Biochemist: Which surface does this minibinder cover? The target is an SMP-30/Gluconolactonase/LRE-like region domain-containing protein from an unclassified Mesorhizobium, and the binder starts at 63 residues.

Target: MVQITCVVDARAELGEGTLWDPKAGVLWWIDIWKKLIHRYDPVTKKDETFEAPEYLGCLGLREKGGLVLTMTNGFHFFDPATGTFEPIVDPEAHMPKTRFNDGKPDRQGRFWSGSMFEVPGQPIEFIGALYRLDPDLSVHRMIDGIGCSNGLAWSPDSRPCISPTAMPARCGPMISTPPPATSRTAAPSST

Starting binder: MTRIYQVTLDDDGDLPAADQVRDAEAELRRYLKDNDDDDELIEPTMHAEVDDDDNVFFQVNFR

Structure prediction before any mutation:
Amino acid sequence: MVQITCVVDARAELGEGTLWDPKAGVLWWIDIWKKLIHRYDPVTKKDETFEAPEYLGCLGLREKGGLVLTMTNGFHFFDPATGTFEPIVDPEAHMPKTRFNDGKPDRQGRFWSGSMFEVPGQPIEFIGALYRLDPDLSVHRMIDGIGCSNGLAWSPDSRPCISPTAMPARCGPMISTPPPATSRTAAPSST
Amino acid sequence: MTRIYQVTLDDDGDLPAADQVRDAEAELRRYLKDNDDDDELIEPTMHAEVDDDDNVFFQVNFR
Repeated sequence: MVQITCVVDARAELGEGTLWDPKAGVLWWIDIWKKLIHRYDPVTKKDETFEAPEYLGCLGLREKGGLVLTMTNGFHFFDPATGTFEPIVDPEAHMPKTRFNDGKPDRQGRFWSGSMFEVPGQPIEFIGALYRLDPDLSVHRMIDGIGCSNGLAWSPDSRPCISPTAMPARCGPMISTPPPATSRTAAPSST
Repeated sequence: MTRIYQVTLDDDGDLPAADQVRDAEAELRRYLKDNDDDDELIEPTMHAEVDDDDNVFFQVNFR
């Protein structure tokens, strides 16, 4: 018998990034526009929130506990016990027109996240890039000239792929419309 | 608006994770349609996670 239950009914503006944490026994997810990290505990049925200082892109698990994540200003660690964000590296610190977007770990436990152009009311510029964060905390620029990092996957031989809408169009429509700009214009620009 | 749905299939956890997610997604989409919740659905790619007890969690956004 299939059971389907709505376990969280949140007033999130854009929920993304679900991630099961088997060591903690919790489900992580994010509200991008409200800058919230959510932690759902299926045993207690509680959904807890943590405020982020910047717009979130994506989450990954750390081997030693806590999260690795991206925000507008690059890669960070997040410690839920203290609620603190520790900067690792911002490979696009000098690029005020970009933010980080989708990402996930690969099969070798390296954390991938890509950037995207996001200026409200302007057409997408293909200046984003896909990055890999290695265990030694070095960051590597793996793909240039992307619109966004959506559809990140790996071929059977572990080469990264992103969706055709994340690359400059060659043969098909480029359907890349930014969401309405209310939260984006309010928060992230330290420029 | 965001909901997290927990889907538990009627199996003993014998399926590979990808097949489990595919089957759970089909059940969730049928459930949403049957409850008239599919008209307000914002279609991101389904992002699913499987826990240690073979529950599949789906994050779903609505207008």

Structural biologist: It covers the target's N-terminal stretch, M1 to A12, and a neighboring surface that includes G15, T18, W20, L27 and W29. The binder's first strand pairs with that stretch through backbone hydrogen bonds, while its second and third strands lie against the rest. All structures and binding changes here are computed, with nothing measured in the lab.

Biochemist: We'll compare each variant with the baseline, the best design so far. The binder's helical E27 rests on target V2, and its N61 touches target G15 and hydrogen-bonds to its backbone. Tell me what E27A with N61L does to affinity.

Structural biologist: Lowers it sharply, by prediction, and no reliable binding arrangement emerges. Alanine offers less surface and leucine has no side-chain hydrogen bond to give, so either could be responsible.

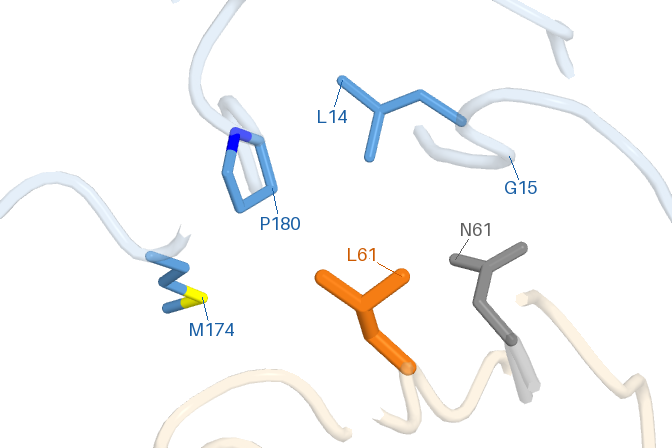
N61L near target L14 and G15, with the old side chain gray, the new one orange and target residues blue. Here and below, any dashes link polar atoms that lie close in one sampled model; the discussion ignores those that don't recur across predictions.

Biochemist: The binder's I4 pairs its backbone with target V7 and V8 and nestles against both, plus W29. Can I order I4W without worrying about losing binding?

Structural biologist: No, predicted binding drops steeply, and the binder's placement becomes uncertain. Tryptophan is hydrophobic too, but probably too bulky to fit while the strands stay paired.

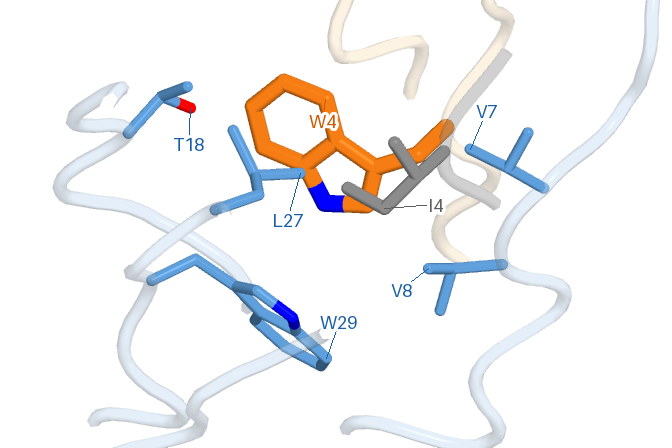
I4W among target V7, V8, L27 and W29.

Biochemist: Staying with that isoleucine, its binder neighbor Y5 lies against target C6. What does I4E with Y5N do to the strength of the complex?

Structural biologist: Weakens it greatly in the prediction, leaving no trustworthy pose. Glutamate would put a charge among hydrophobic side chains, and asparagine gives up the aromatic ring, though their effects can't be separated here.

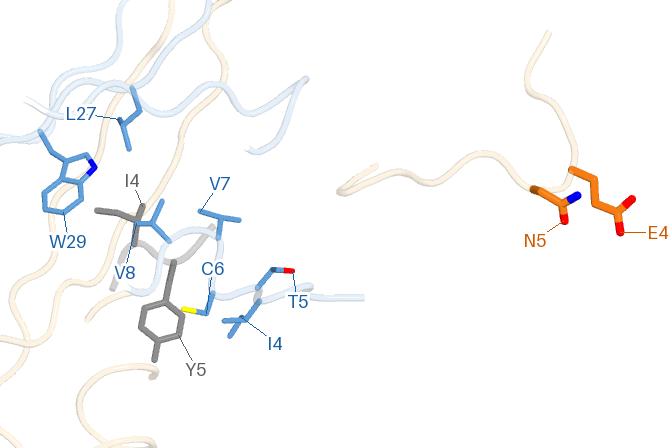
I4E and Y5N, laid onto the earlier pose, near target C6, V7, V8 and W29.

Biochemist: The binder's R3 touches target C6 and forms a salt bridge with target D9, while its Y31 leans on target I4. Consider R3L with Y31F. Does it raise, lower, or preserve binding?

Structural biologist: Lowers predicted binding by a wide margin, with no dependable docking. Leucine cannot make the salt bridge, whereas phenylalanine loses only a hydroxyl. I suspect R3L, but this pair alone can't establish that.

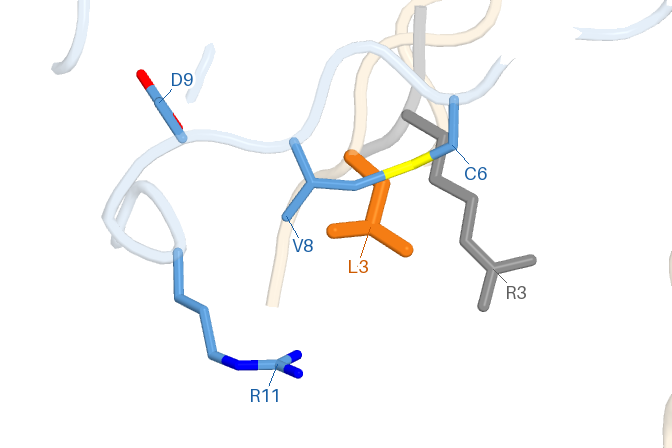
R3L beside target C6, V8, D9 and R11.

Biochemist: The binder's Q6 pairs its backbone with target T5 and touches target V7, and its V50 grazes target W20. Tag the Q6K, V50I variant as better, worse or tie.

Structural biologist: Better, as predicted, so this becomes the baseline. K6 keeps the backbone pairing but loses the contact with target V7, and I50 still only brushes target W20. The contacts don't explain the gain.

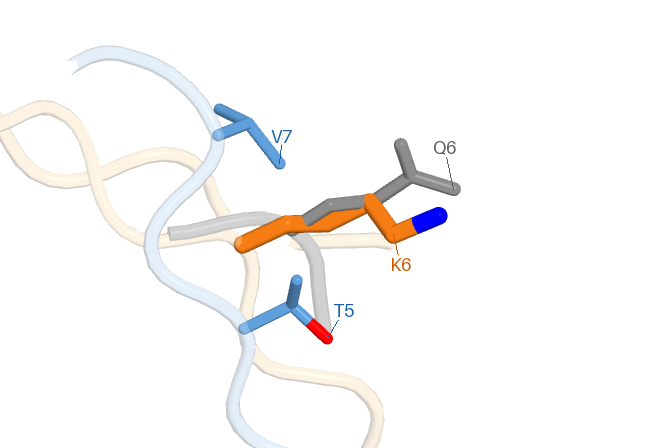
Q6K beside target T5 and V7.

Biochemist: The binder's T8 pairs with the backbone of target Q3. Its E49 lies against target T18, L19 and L27 and hydrogen-bonds to the W20 backbone. Tell me what T8V with E49Q does to affinity.

Structural biologist: Raises the expected affinity, and both changes carry forward. Both positions keep their contacts, and binder I4 now also reaches target L27. Valine suits a strand, and neutral glutamine may be easier to bury beside leucines than glutamate, so either could help.

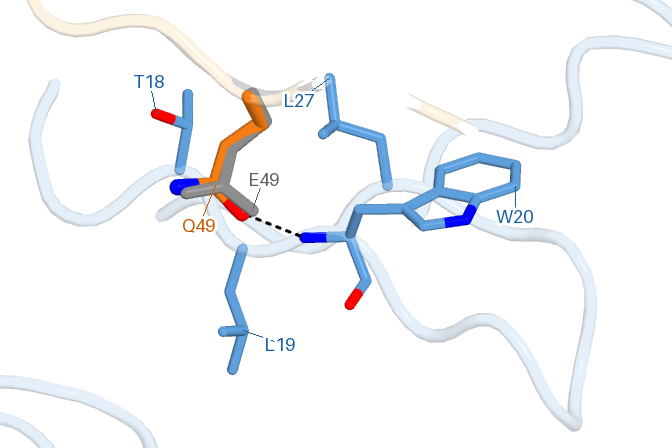
E49Q against target T18, L19, W20 and L27.

Biochemist: Back to the binder's Y31, resting on target I4. Can I order Y31F alone without worrying about losing binding?

Structural biologist: Yes, predicted binding holds about steady, though the baseline keeps tyrosine. Phenylalanine still sits on target I4, so the hydroxyl looks dispensable. That points toward R3L as the trouble in the earlier pair, although the baseline has since changed.

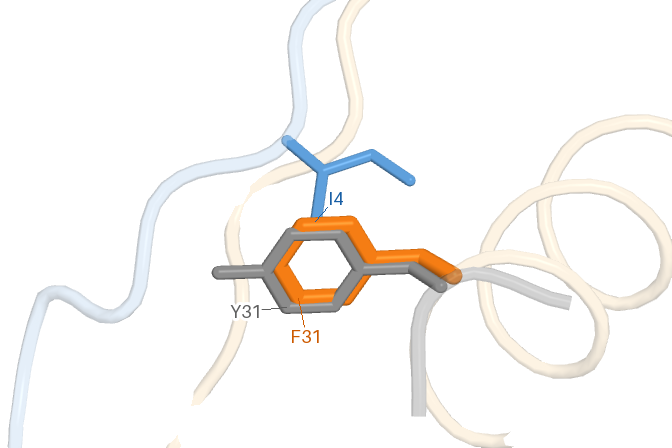
Y31F next to target I4.

Biochemist: The binder's loop residue D52 just skims target W20 and P22. Its Q59 touches target G15, E16 and T18, hydrogen-bonding to the backbones of G15 and T18. What does D52N with Q59L do to the strength of the complex?

Structural biologist: Strengthens it in the prediction, giving a new baseline. N52 settles against target W20 and P22, hydrogen-bonding to W20 and the P22 backbone. L59 gives up the hydrogen bonds but keeps those neighbors and reaches target W29. Binder Y5 and F57 also pick up target I4 and Y40, respectively. Closer packing around either tryptophan could explain the gain.

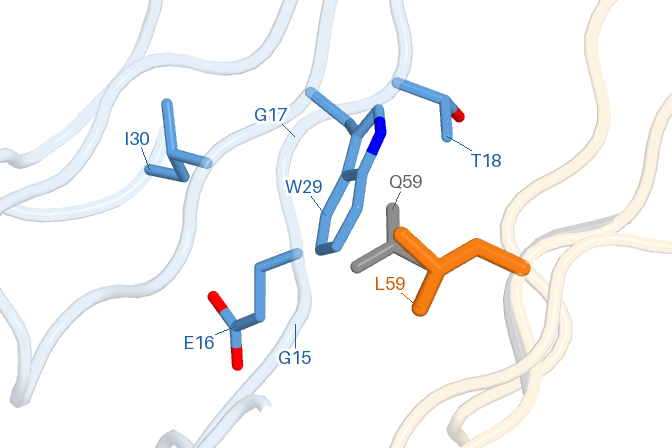
Q59L near target G15, E16, T18 and W29.

Biochemist: The binder's Q49 now hydrogen-bonds to the backbones of target T18 and W20 and touches T18, L19 and L27. Its N61 still bonds to target G15. Consider Q49A with N61E. Does it raise, lower, or preserve binding?

Structural biologist: Lowers predicted binding drastically, and the pose can't be trusted. Alanine removes most of a well-connected side chain, while glutamate, unlike asparagine, cannot donate a side-chain hydrogen bond. Either loss might be enough.

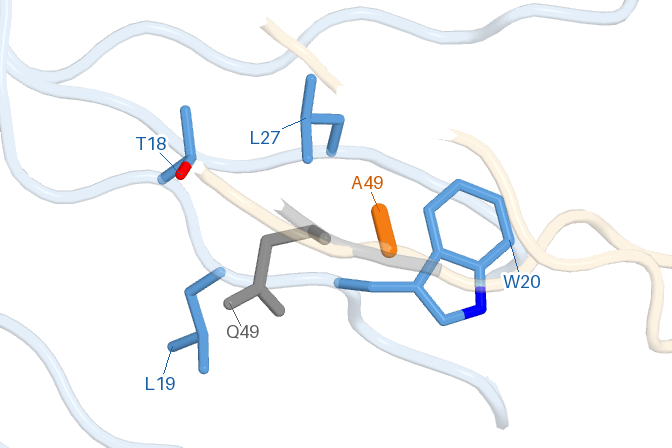
Q49A, laid onto the earlier pose, by target T18, L19, W20 and L27.

Biochemist: The binder's D51 touches target W20, and its F57 fits among target V7, W20, L27 and Y40. Tag the D51N, F57L variant as better, worse or tie.

Structural biologist: A predicted tie, so the baseline stays. N51 keeps target W20. L57 retains W20 and L27 but loses V7 and Y40, while binder Q49 gains contact with W20. The smaller side chain seems tolerable in this combination.

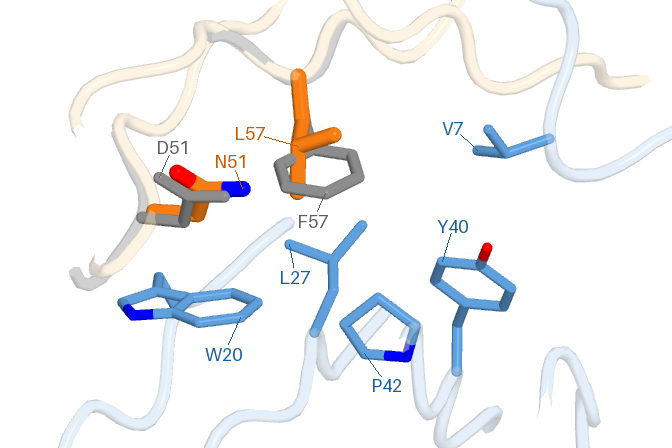
F57L and D51N with target V7, W20, L27, Y40 and P42.

Biochemist: The binder's H47, on its second strand, makes a backbone hydrogen bond to target T18. Tell me what H47E does to affinity.

Structural biologist: Leaves predicted affinity about unchanged, so it isn't kept. E47 hydrogen-bonds to target T18 and to the G17 and T18 backbones, but also lies against the negatively charged target E16. Repulsion may cancel the benefit of the new bonds.

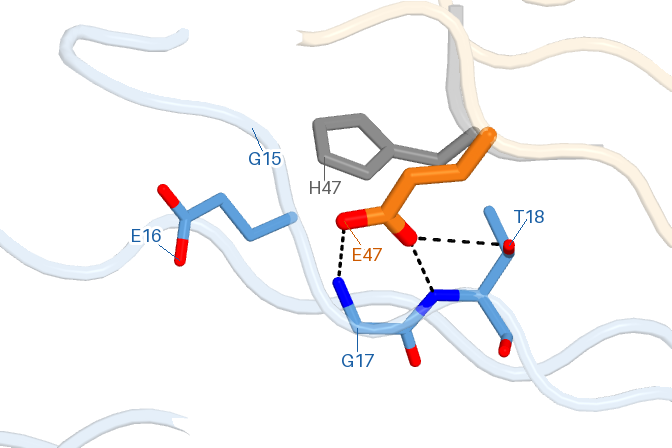
H47E near target G15, E16, G17 and T18.

Biochemist: The binder's Y5 covers target I4 and C6. Can I order Y5E without worrying about losing binding?

Structural biologist: No, binding is expected to fall sharply. E5 still touches both and adds a hydrogen bond to the target's C6 backbone, but the binder shifts. Its T2 loses hold of target G15, and its R3 loses the salt bridge to target D9. The aromatic ring probably helps seat this strand, which would also fit the earlier variant containing Y5N.

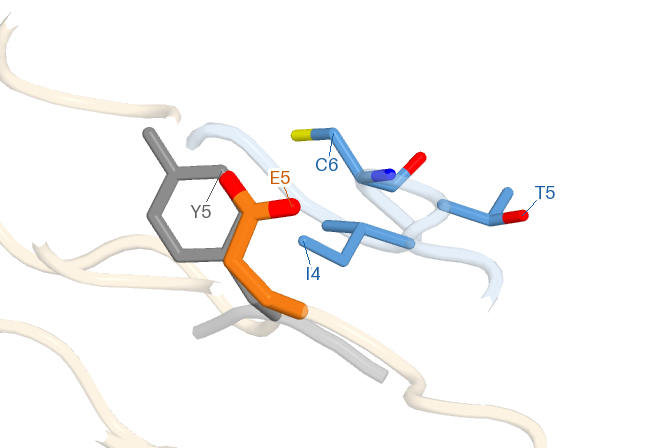
Y5E by target I4, T5 and C6, with the old binder laid onto the new pose.

Biochemist: The binder's D36 sits in a loop with no consistent target contact. What does D36L do to the strength of the complex?

Structural biologist: Strengthens the modelled complex, and it joins the baseline. L36 makes no lasting contact either, and binder T2 stops resting on target G15. An indirect effect on the binder's fold is possible, but the contacts offer no explanation.

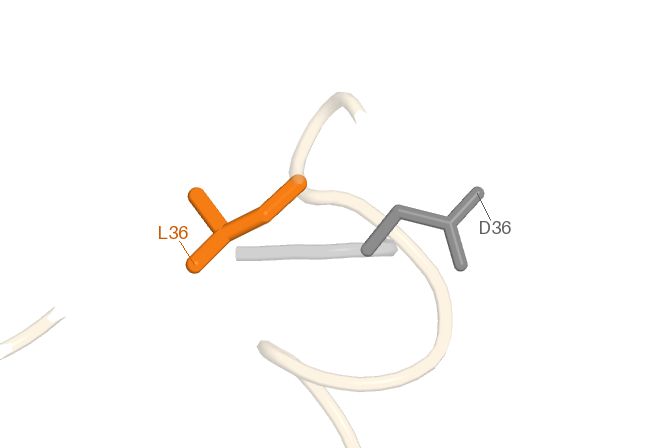
D36L, with no target residue close enough to be drawn.

Biochemist: The binder's loop residue P16 has no regular target contact, while its F57 now touches target V7, W20, L27, Y40 and P42. Consider P16T with F57L. Does it raise, lower, or preserve binding?

Structural biologist: Lowers it, according to the prediction. T16 stays clear of the target, and L57 keeps only W20 and L27. Binder Q49 gains target W20, but binder M1 loses its backbone bond to target A12, and binder L9 leaves target V2. Since F57L was tolerated alongside D51N, it can't simply take the blame; removing proline may loosen the binder.

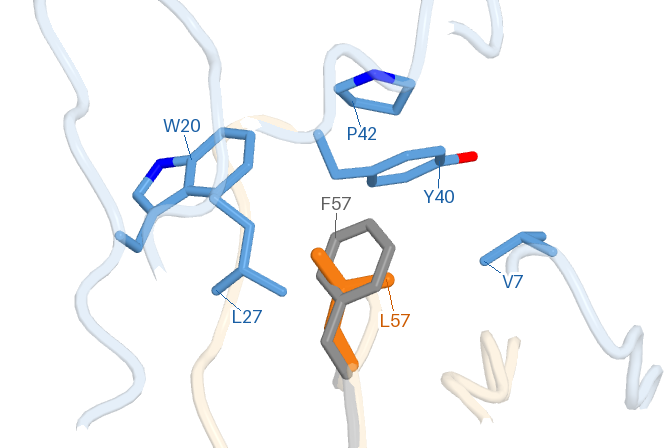
F57L amid target V7, W20, L27, Y40 and P42.

Biochemist: Take that same phenylalanine, plus the binder's K6, whose backbone pairs with target T5. Tag the K6Y, F57W variant as better, worse or tie.

Structural biologist: Worse, by prediction. Y6 keeps the pairing and W57 touches the same target residues as phenylalanine, though binder Y5 loses target I4. Extra bulk or the lost positive charge might matter, but the contacts don't settle it.

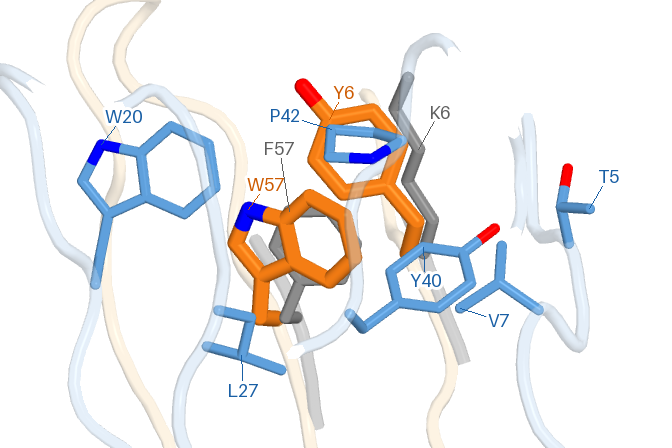
F57W and K6Y with target T5, V7, W20, L27 and Y40.

Biochemist: The binder's V8 pairs its backbone with target Q3 and also rests against it. Tell me what V8Q does to affinity.

Structural biologist: Leaves it about the same in the prediction, so valine stays. Q8 keeps the backbone bond but not the packing, and binder Y5 loses target I4. This position probably contributes mainly through its backbone.

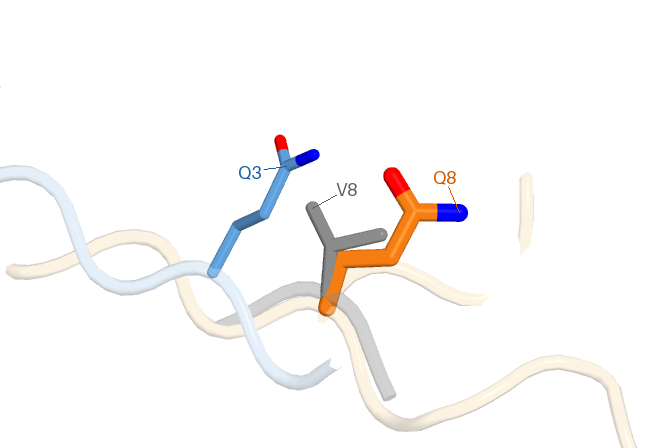
V8Q beside target Q3.

Biochemist: Which design comes out best overall?

Structural biologist: The one carrying Q6K, T8V, D36L, E49Q, V50I, D52N and Q59L. Its interface is confidently modelled, and its predicted binding is far better than the start's.

Final binder: MTRIYKVVLDDDGDLPAADQVRDAEAELRRYLKDNLDDDELIEPTMHAQIDNDDNVFFLVNFR

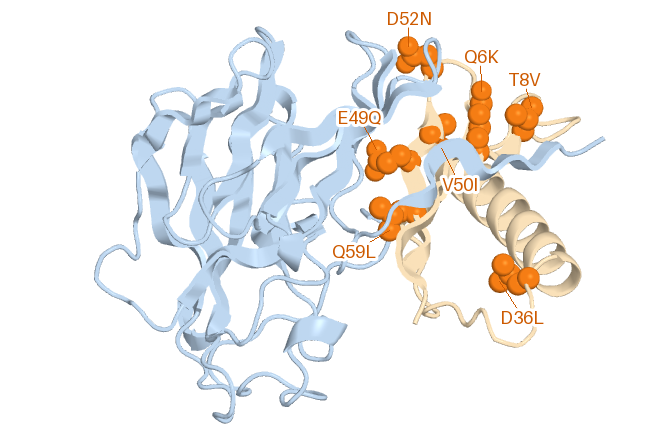
The final complex, with the target pale blue, the binder pale orange and side chains that differ from the start as orange spheres.

Biochemist: So what does this target want from a binder?

Structural biologist: The predictions favor a first strand paired along the target's N-terminal stretch, with a compact hydrophobe at binder position 4 against target V7, V8, L27 and W29. They favor an aromatic ring at 5 and, less certainly, arginine at 3 facing target D9. Position 8 tolerates a polar side chain, and 31 accepts tyrosine or phenylalanine.

Across the rest of the binder, the favored set is glutamine at 49 and asparagine at 61 for hydrogen bonds to the target backbone, asparagine at 52 by target W20, phenylalanine at 57 among the hydrophobic residues, and leucine at 59 reaching target W29. Those preferences come from paired changes, so they are tentative. Leucine at binder position 36 also helps, for unclear reasons.

The predictions argue most clearly against tryptophan at binder position 4 and glutamate at 5. They also suggest avoiding charge at 4 and keeping the hydrogen-bonding amides at 49 and 61 intact.